# Mutating a minibinder at the surface of a Bacteroidota phospholipase

The target was a phospholipase from Bacteroidota, possibly a single domain of the full protein. Its binding site consisted largely of loops, with exposed aromatic and aliphatic side chains beside a helical stretch rich in polar residues.

Target sequence: MVTKRGKYSTGRITTKPGKPTGRAGVATGVQPLGLDSQKDGFIYVPPGYDSSKPAALAVMLHGAGAPATQGLSLLQPYADAHNIILIAPAARAYSWDIIASDAFGPDAIYLDQALALAFDTYAIDHQQLAIGGFSDGASYALCLGLTNGDLFTHVIAFSPGFAYTLQTRGKPAVFISHGVDDPVLPIAPCSRRIASQLRRQGVALKYTEFAGGHEIPAAISASAVAWFAPAQH

Starting minibinder, 73 residues: MKLVKSVVVESEGKRFRISLYDNPDNPKFHTASIENLDIPEDSDDGLLGKAFIVLVDEDEESVIRRLLRLMNP

Co-folded model of the target and the binder:
Amino acid sequence: MVTKRGKYSTGRITTKPGKPTGRAGVATGVQPLGLDSQKDGFIYVPPGYDSSKPAALAVMLHGAGAPATQGLSLLQPYADAHNIILIAPAARAYSWDIIASDAFGPDAIYLDQALALAFDTYAIDHQQLAIGGFSDGASYALCLGLTNGDLFTHVIAFSPGFAYTLQTRGKPAVFISHGVDDPVLPIAPCSRRIASQLRRQGVALKYTEFAGGHEIPAAISASAVAWFAPAQH
Amino acid sequence: MKLVKSVVVESEGKRFRISLYDNPDNPKFHTASIENLDIPEDSDDGLLGKAFIVLVDEDEESVIRRLLRLMNP
């Protein structure tokens, strides 16, 4: 039976970073999360990961109809140089639960489990914890990131369509980019409107427009990573 | 993108405009939007006033239901 959406529309994440528990000899590279036998997501661990140097972590959400590997691809070219662990969940439907399903919460539950696994396994710098995505994934990232700003420090939204939340928490910093000629999610009612509203609320926002359509140019993803997790020596 | 249909729906005493779009230059993507007509665009609640989503292989009734649920908690 469907409950009123307000109770479950954005989902609170219950897991939190603990003591860095990083284990010597943990696997690196792309690995399945191991959380679902039929539709699993992935984690990427940089080959240079070392438990004595806590990593940044970014949850990256794919667009409608895309596989979880699209989520990895959003930041993976920069992950090694910036010591970023990536989690790429797979949506239960063609898109995220508040967008594509009568039942809400299953994607937030899966994400909560993925984060719990990562916090238990790897040393994570809790000052560099992002949620982001592309298209519908960017919209979901804004919704969950603003709802869980006491957990996520950054939100990375490539070409979002909305940012719905009834209860914000914390003050996460937000990155938004959008193609001026986007024919799928038009910039004016989407990112320009969202950016205007976030500024009115005093949200720290880095907003970039580019000449192009519904896409993420390499310079945009590089800029997002440099903003989120500046490289160290 | 090209407007295909627009309808005003009343739900729980609120008025919403729901619009469906085709993308002729990107035919694999369809777009839908919902606007709460009772929330001024320049109000503090402006984020709650409008949403655009990407559609893949869905019937109109299902899309309308989800958009209303998204914007009418």

Nothing was measured experimentally: all structures and binding effects were computational predictions.

In the starting model, the binder's fourth strand lay across target Gly161, Phe162 and Asp136. The loop before it reached target Arg193 and Gln197, and the binder's helix faced target Ile99 and Asp102. Each mutant was built from and compared with the best design so far, called the parent.

## The binder's helix and supporting contacts

The first mutant combined p.Arg69Tyr and p.Pro73Gly. In the parent, Arg69 formed a salt bridge and a hydrogen bond with target Asp102, while the terminal Pro73 rested on target Tyr164. The mutant was predicted to bind more weakly. Tyr69 still touched Asp102 but could not pair with its charge, and Gly73 traded the Tyr164 contact for a backbone hydrogen bond to target Arg5. Either loss might have been responsible.

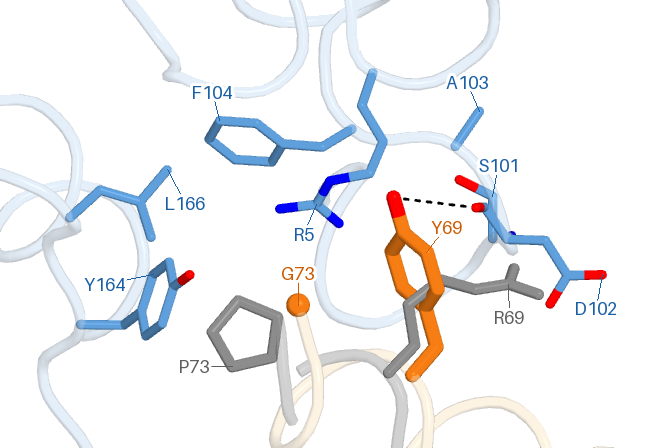
The p.Arg69Tyr and p.Pro73Gly sites near target Arg5, Asp102 and Tyr164, with old side chains gray, new ones orange and target residues blue. Only one of the repeated predictions is pictured each time, with dashes for its possible hydrogen bonds; the text follows the consensus of the predictions, so the two can differ.

Next came p.Leu47Tyr with p.Arg65Trp. Leu47 sat against target Ala163, Ile194 and Gln197, whereas Arg65, on the helix, only grazed target Asp102. The pair was computed to be strongly unfavorable. Tyr47 lay on target Tyr164 instead, Trp65 found no stable partner, and binder Gly46 and Lys50 lost their backbone hydrogen bonds to target Arg193. The larger ring may have displaced the loop, although its effect could not be separated from that of the tryptophan.

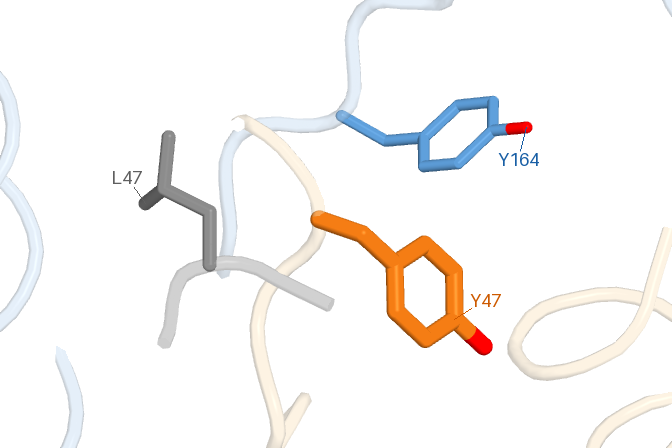
The p.Leu47Tyr site beside target Tyr164, with the parent overlaid on the new pose.

In p.Thr31Met with p.Leu68Trp, the threonine being replaced, on the third strand, hydrogen-bonded to the backbone of target Val184; Leu68 had no lasting target contact. Predicted binding was much weaker. Met31 leaned on target Leu185 and binder Met1 picked up Val184, while Trp68 stayed clear of the target. Methionine has no hydroxyl to keep the hydrogen bond, a plausible cost, but a bulky tryptophan could also have disturbed the binder's helix.

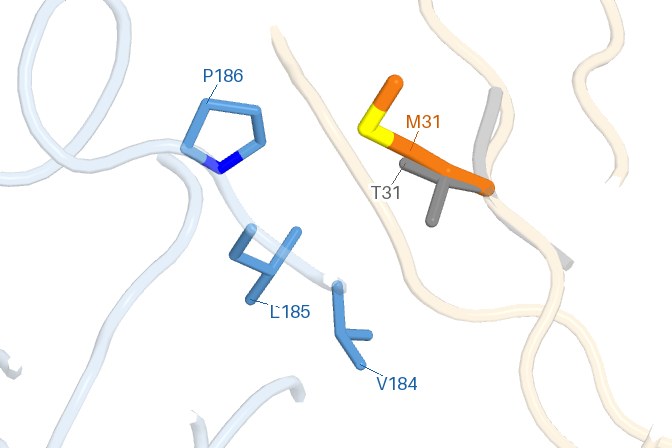
The p.Thr31Met site next to target Val184, Leu185 and Pro186.

The single mutation p.Leu70His replaced a helix residue that lay against the ring of target Phe162. It was computed to be highly unfavorable. His70 contacted target Ile98 and Ile99 instead, and binder Leu47, Lys50 and Phe52 lost packing with target Ile194, Arg193 and Gly161, respectively. In this pose, a nonpolar side chain on Phe162 seemed to help seat the neighboring strand and loop.

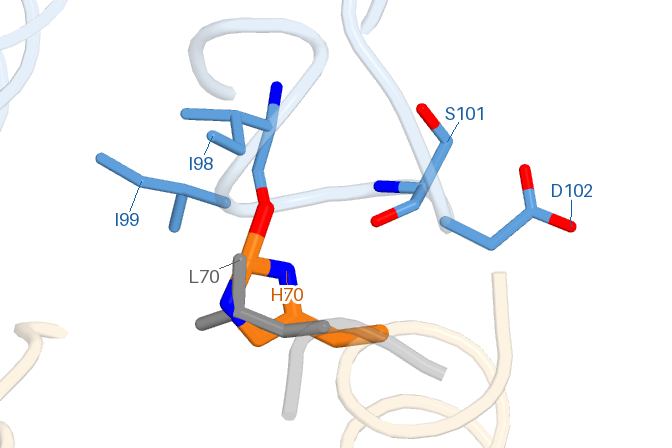
The p.Leu70His site near target Ile98 and Ile99, with the parent superimposed on the new pose.

Arg65, with its marginal contact to target Asp102, was then changed alone by p.Arg65Asn. This mutant was predicted to bind more weakly. Asn65 made no persistent target contact. So faint an original contact explained little, though the arginine may have supplied longer-range attraction to the aspartate or suited the helix better than asparagine.

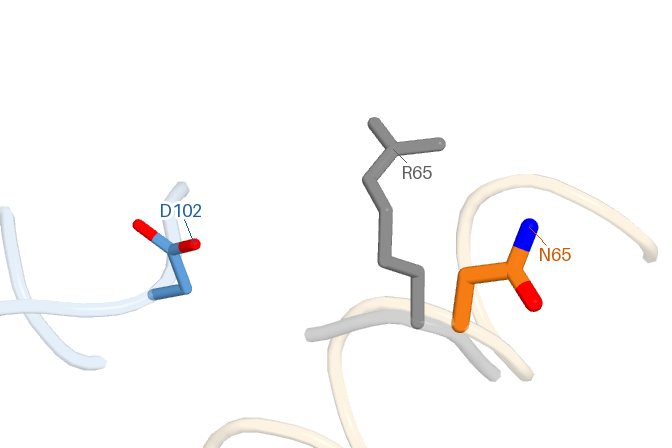
The p.Arg65Asn site and target Asp102.

## The fourth strand and its flanks

The mutations p.Asp42Ala and p.Ile53Phe were made together. The backbone of Asp42 hydrogen-bonded to target Arg200, and Ile53 packed against target Ile99 and Phe162. The result was a large drop in predicted binding. Both new residues kept those contacts, but binder Val56 left target Ala64 and binder Leu70 left Phe162. The phenyl ring may have crowded its neighbors, and removing a negative charge near Arg200 could also have mattered.

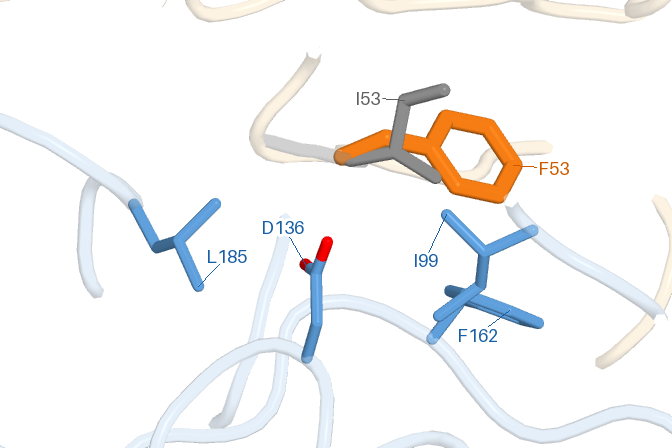
The p.Ile53Phe site among target Ile99, Asp136, Phe162 and Leu185.

With p.Leu70Asp, the leucine on target Phe162 gave way to a short, charged residue. The mutant was predicted to bind far more weakly. The binder shifted, and Asp70 made a backbone hydrogen bond to target Arg5. Binder Leu48 moved onto Phe162, while Leu47 exchanged target Ile194 and Gln197 for Tyr164. As with histidine, a polar residue appeared unable to hold the starting arrangement.

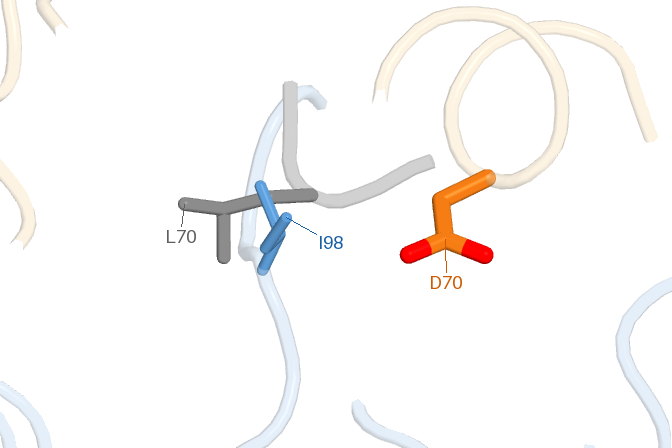
The p.Leu70Asp site near target Ile98, with the parent laid over the new pose.

Another mutant paired p.Leu47Gln with p.Pro73Val, removing the leucine on target Ala163, Ile194 and Gln197 and the proline on target Tyr164. Predicted binding was essentially unchanged. In a shifted pose, Gln47 just brushed target Leu166 and Val73 had no stable contact. Target Arg193 lost its hydrogen bonds to binder Gly46 and Lys50 but gained one to the Glu41 backbone, and binder Leu48 reached target Phe162. The new contacts may have offset the losses, so neither original side chain looked indispensable.

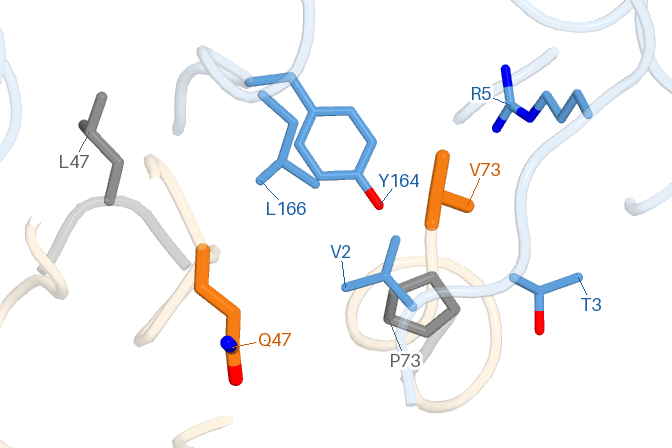
The p.Leu47Gln and p.Pro73Val sites with target Arg5, Tyr164 and Leu166, the parent overlaid on the new pose.

The pair p.Glu41Ala and p.Phe52Arg altered one peripheral and one central residue. Glu41 scarcely reached target Arg193 and Gln197. Phe52 made a backbone-to-backbone hydrogen bond with target Gly161 and covered that residue, Pro186, Pro189 and Cys190. The combination was computed to be very unfavorable. Ala41 only skimmed Gln197; Arg52 touched target Leu185, Pro186 and Cys190 but lacked the Gly161 bond, and binder Thr31 lost its bond to target Val184. A charge on this nonpolar patch was the likelier problem, though it was not tested alone.

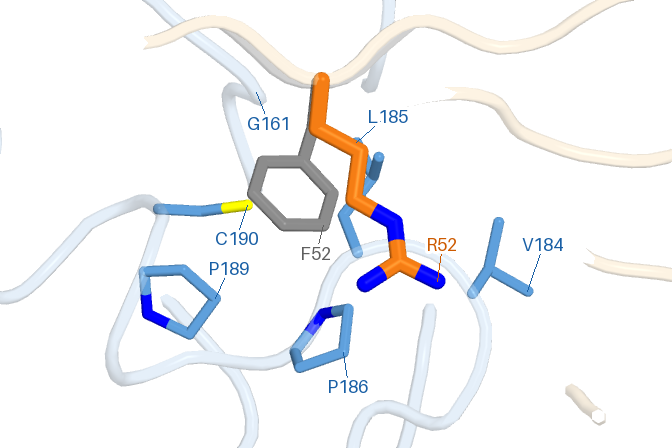
The p.Phe52Arg site with target Gly161, Leu185, Pro186, Pro189 and Cys190.

Phe52 on that patch was replaced again in p.Phe52Leu, accompanied by p.Leu68Tyr at a position without a regular target partner. Binding was predicted to be weaker. Leu52 preserved the bond to target Gly161 and the packing on Pro189 and Cys190, but no longer covered Pro186; Tyr68 engaged nothing consistently. The smaller penalty than in the arginine mutant fitted a preference for a broad nonpolar side chain, with the caveat that both carried a second mutation.

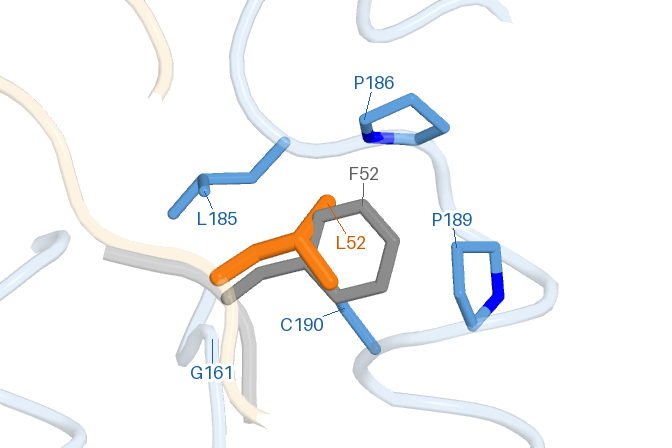
The p.Phe52Leu site facing target Gly161, Pro186, Pro189 and Cys190.

In p.Asp44Glu with p.Leu70Glu, the original aspartate lay at the fringe of target Gln197, Arg200 and Gln201, and the leucine on target Phe162. The two changes were computed to be unfavorable. Glu44 only grazed Gln201, Glu70 only grazed target Ile98, and binder Ile53 lost target Ile99. This again suggested that the starting pose relied on nonpolar packing at position 70.

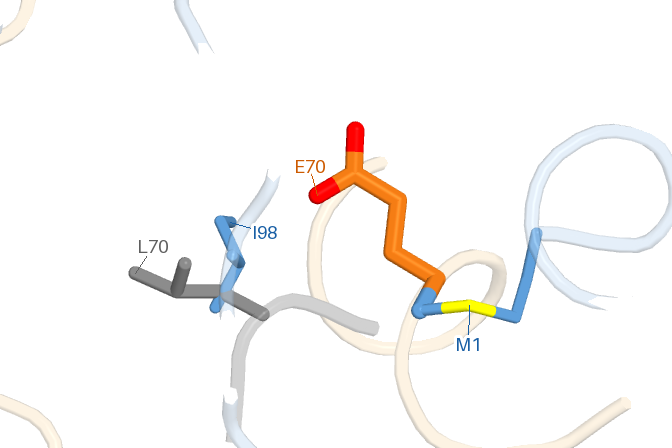
The p.Leu70Glu site near target Met1 and Ile98, with the parent superimposed on the new pose.

## Binder loops and the target's Val184 and Tyr94

The next mutant carried p.Asp25Leu and p.Leu55Pro. Asp25, in a loop, had no steady target contact, and Leu55, on the fourth strand, made only a glancing one with target Tyr94. It was predicted to bind more tightly and became the parent. The pose shifted: Leu25 packed on target Val184 and His214, and Pro55 on Tyr94. Binder Pro24 gained target Pro183, and Phe29 gained target Ala64 and Gly65, while Leu47 released target Ile194 and Gln197. The added nonpolar contact probably outweighed the losses, but neither mutation could be credited alone.

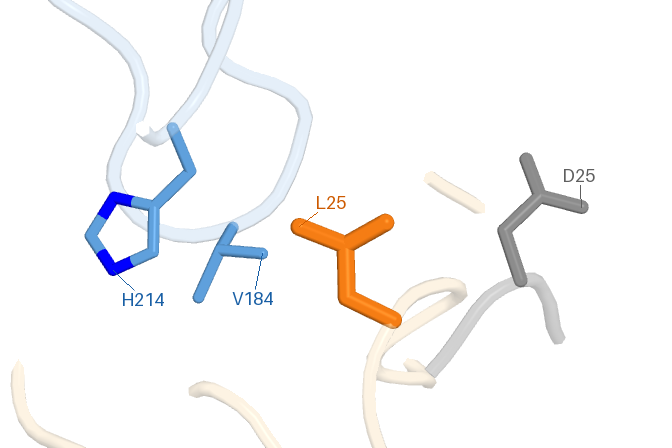
The p.Asp25Leu site by target Val184 and His214, with the previous parent overlaid on the new pose.

On this parent, p.Asn23Leu and p.Pro24Met changed adjacent loop residues that rested on target Val184 and Pro183, respectively. Predicted binding weakened sharply. Leu23 still met Val184, but Met24 had no lasting contact, and binder Leu25 lost both Val184 and target His214. The native pair, perhaps through proline's rigidity, likely held the loop in a shape that presented Leu25.

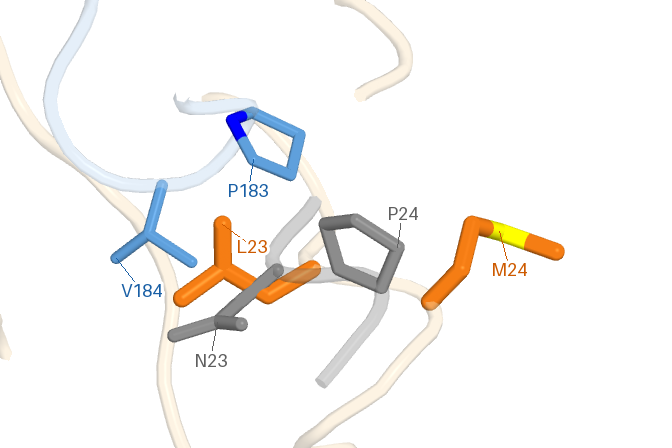
The p.Asn23Leu and p.Pro24Met sites beside target Pro183 and Val184.

The charge reversal p.Glu12Arg fell on a loop residue with no stable target contact. It was computed to be about neutral, and the parent was retained. Arg12 also stayed off the target, consistent with a position outside the interface.

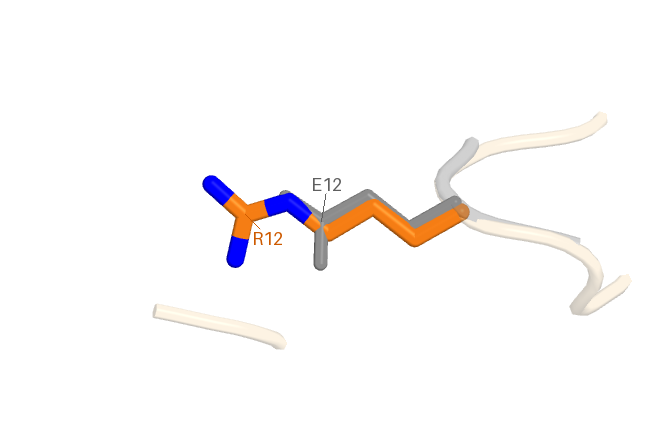
The p.Glu12Arg site, with no target residue near enough to be drawn.

Two hydrogen-bonding residues were exchanged in p.Thr31Trp with p.Arg66Leu. Thr31 bonded to the backbone of target Val184; Arg66 bonded to that of target Ile99 and lay along Ala100 and Ser101. The mutant was computed to be strongly unfavorable. No reliable binding pose emerged, so its contacts could not be interpreted. Losing both polar anchors, or forcing tryptophan into a threonine's space, may have been the cause.

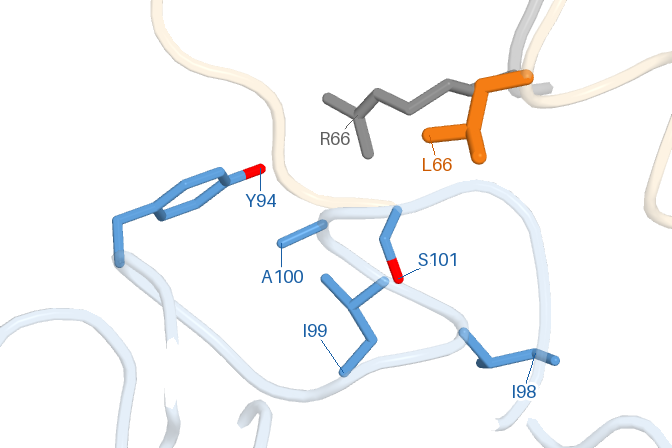
The p.Arg66Leu site with target Tyr94, Ile99, Ala100 and Ser101.

## The interface near target Arg193

The mutation p.Leu48His was combined with p.Leu70Glu. In the current parent, Leu48 made a backbone hydrogen bond with target Ala163 and packed on it, Ile194, Gln197 and Leu198; Leu70 touched target Ile98 and Tyr164. The mutant was predicted to bind about as well as the parent and was not kept. His48 lay against target Arg193, and Glu70 retained Tyr164. Binder Lys50 lost backbone bonds to target Gly161 and Pro189 but reached Phe162, Phe52 gained target Ile99, and Ile53 bonded to target Asp136. This rearrangement may have compensated, and the cost of glutamate at position 70 apparently depended on its surroundings.

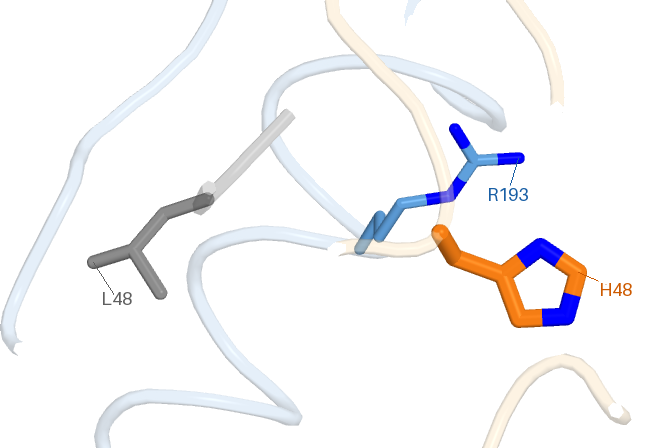
The p.Leu48His site and target Arg193, with the parent laid over the new pose.

With p.Gly49Tyr, an aromatic side chain was added to a strand residue whose backbone hydrogen-bonded to target Gln197. The mutation was computed to be favorable and was carried forward. Tyr49 packed on target Pro189 and Cys190, the patch that Phe52 had covered in the starting design. Binder Asp44 gained a hydrogen bond to target Ser196 and a salt bridge with Arg200, although backbone bonds from binder Glu41 to target Arg193 and from Leu48 to target Ala163 disappeared. Covering the patch with a ring, together with the new polar contacts, probably accounted for the gain.

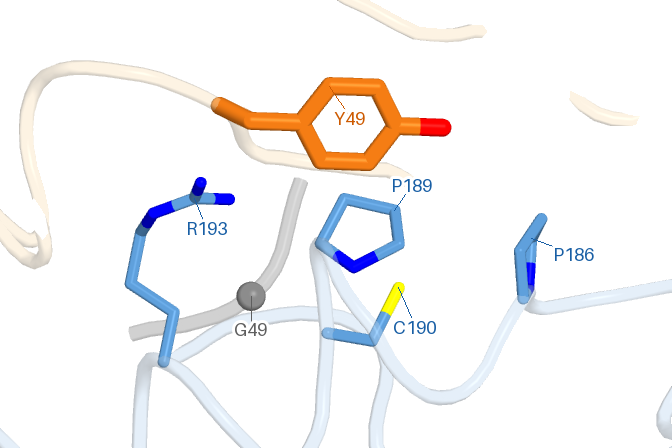
The p.Gly49Tyr site with target Pro186, Pro189, Cys190 and Arg193, the previous parent overlaid on the new pose.

The mutation p.Gly46Ala added a methyl group to a loop residue that only skimmed target Arg193 and Gln197. Predicted binding hardly moved, and the parent stayed. Ala46 touched Gln197 and hydrogen-bonded to it through the backbone, but these contacts at the edge of the site evidently added little.

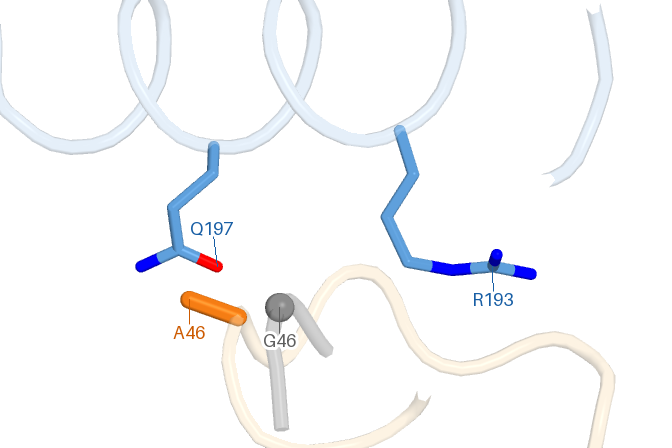
The p.Gly46Ala site near target Arg193 and Gln197.

## The resulting interface

The best design carried p.Asp25Leu, p.Gly49Tyr and p.Leu55Pro. It was predicted to bind far more tightly than the starting design, with a confidently modelled interface.

Final sequence: MKLVKSVVVESEGKRFRISLYDNPLNPKFHTASIENLDIPEDSDDGLLYKAFIVPVDEDEESVIRRLLRLMNP

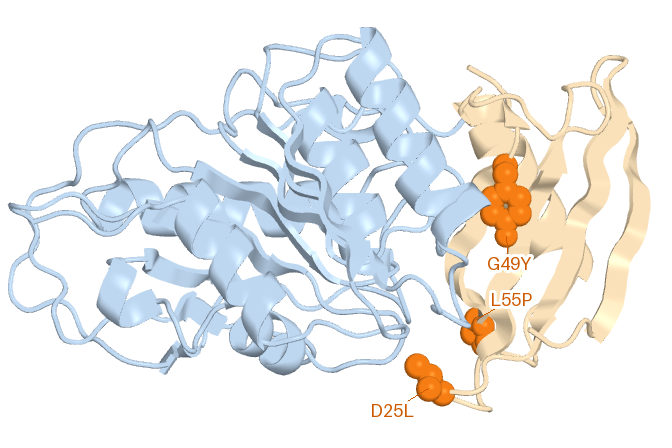
The final complex, with the target pale blue, the binder pale orange and the side chains that differ from the start as orange spheres.

The predictions favored broad nonpolar coverage of the target's loops. That meant an aromatic ring on target Pro189 and Cys190, supplied by binder Tyr49, and an aliphatic side chain on target Val184 and His214, supplied by Leu25 and apparently supported by Asn23 and Pro24. Binder Pro55 and Phe29 covered target Tyr94, while Phe52 and Leu70 lay on target Phe162.

The favored polar contacts were specific. A small hydroxyl side chain at binder position 31 reached the backbone of target Val184, Arg66 reached target Tyr94 and the Ile99 backbone, and an acid at position 44 paired with target Arg200. The backbone of the fourth strand bonded to target Gly161 and Asp136.

The predictions argued against charge on the proline-rich patch, bulk at binder positions 31 and 53, and replacement of Asn23 and Pro24, although these lessons came from paired mutations. Polar residues at position 70 were disfavored in the starting pose and at best tolerated later. Because the strand resettled as mutations accumulated, the target patch that a side chain faced was a better guide than its position number.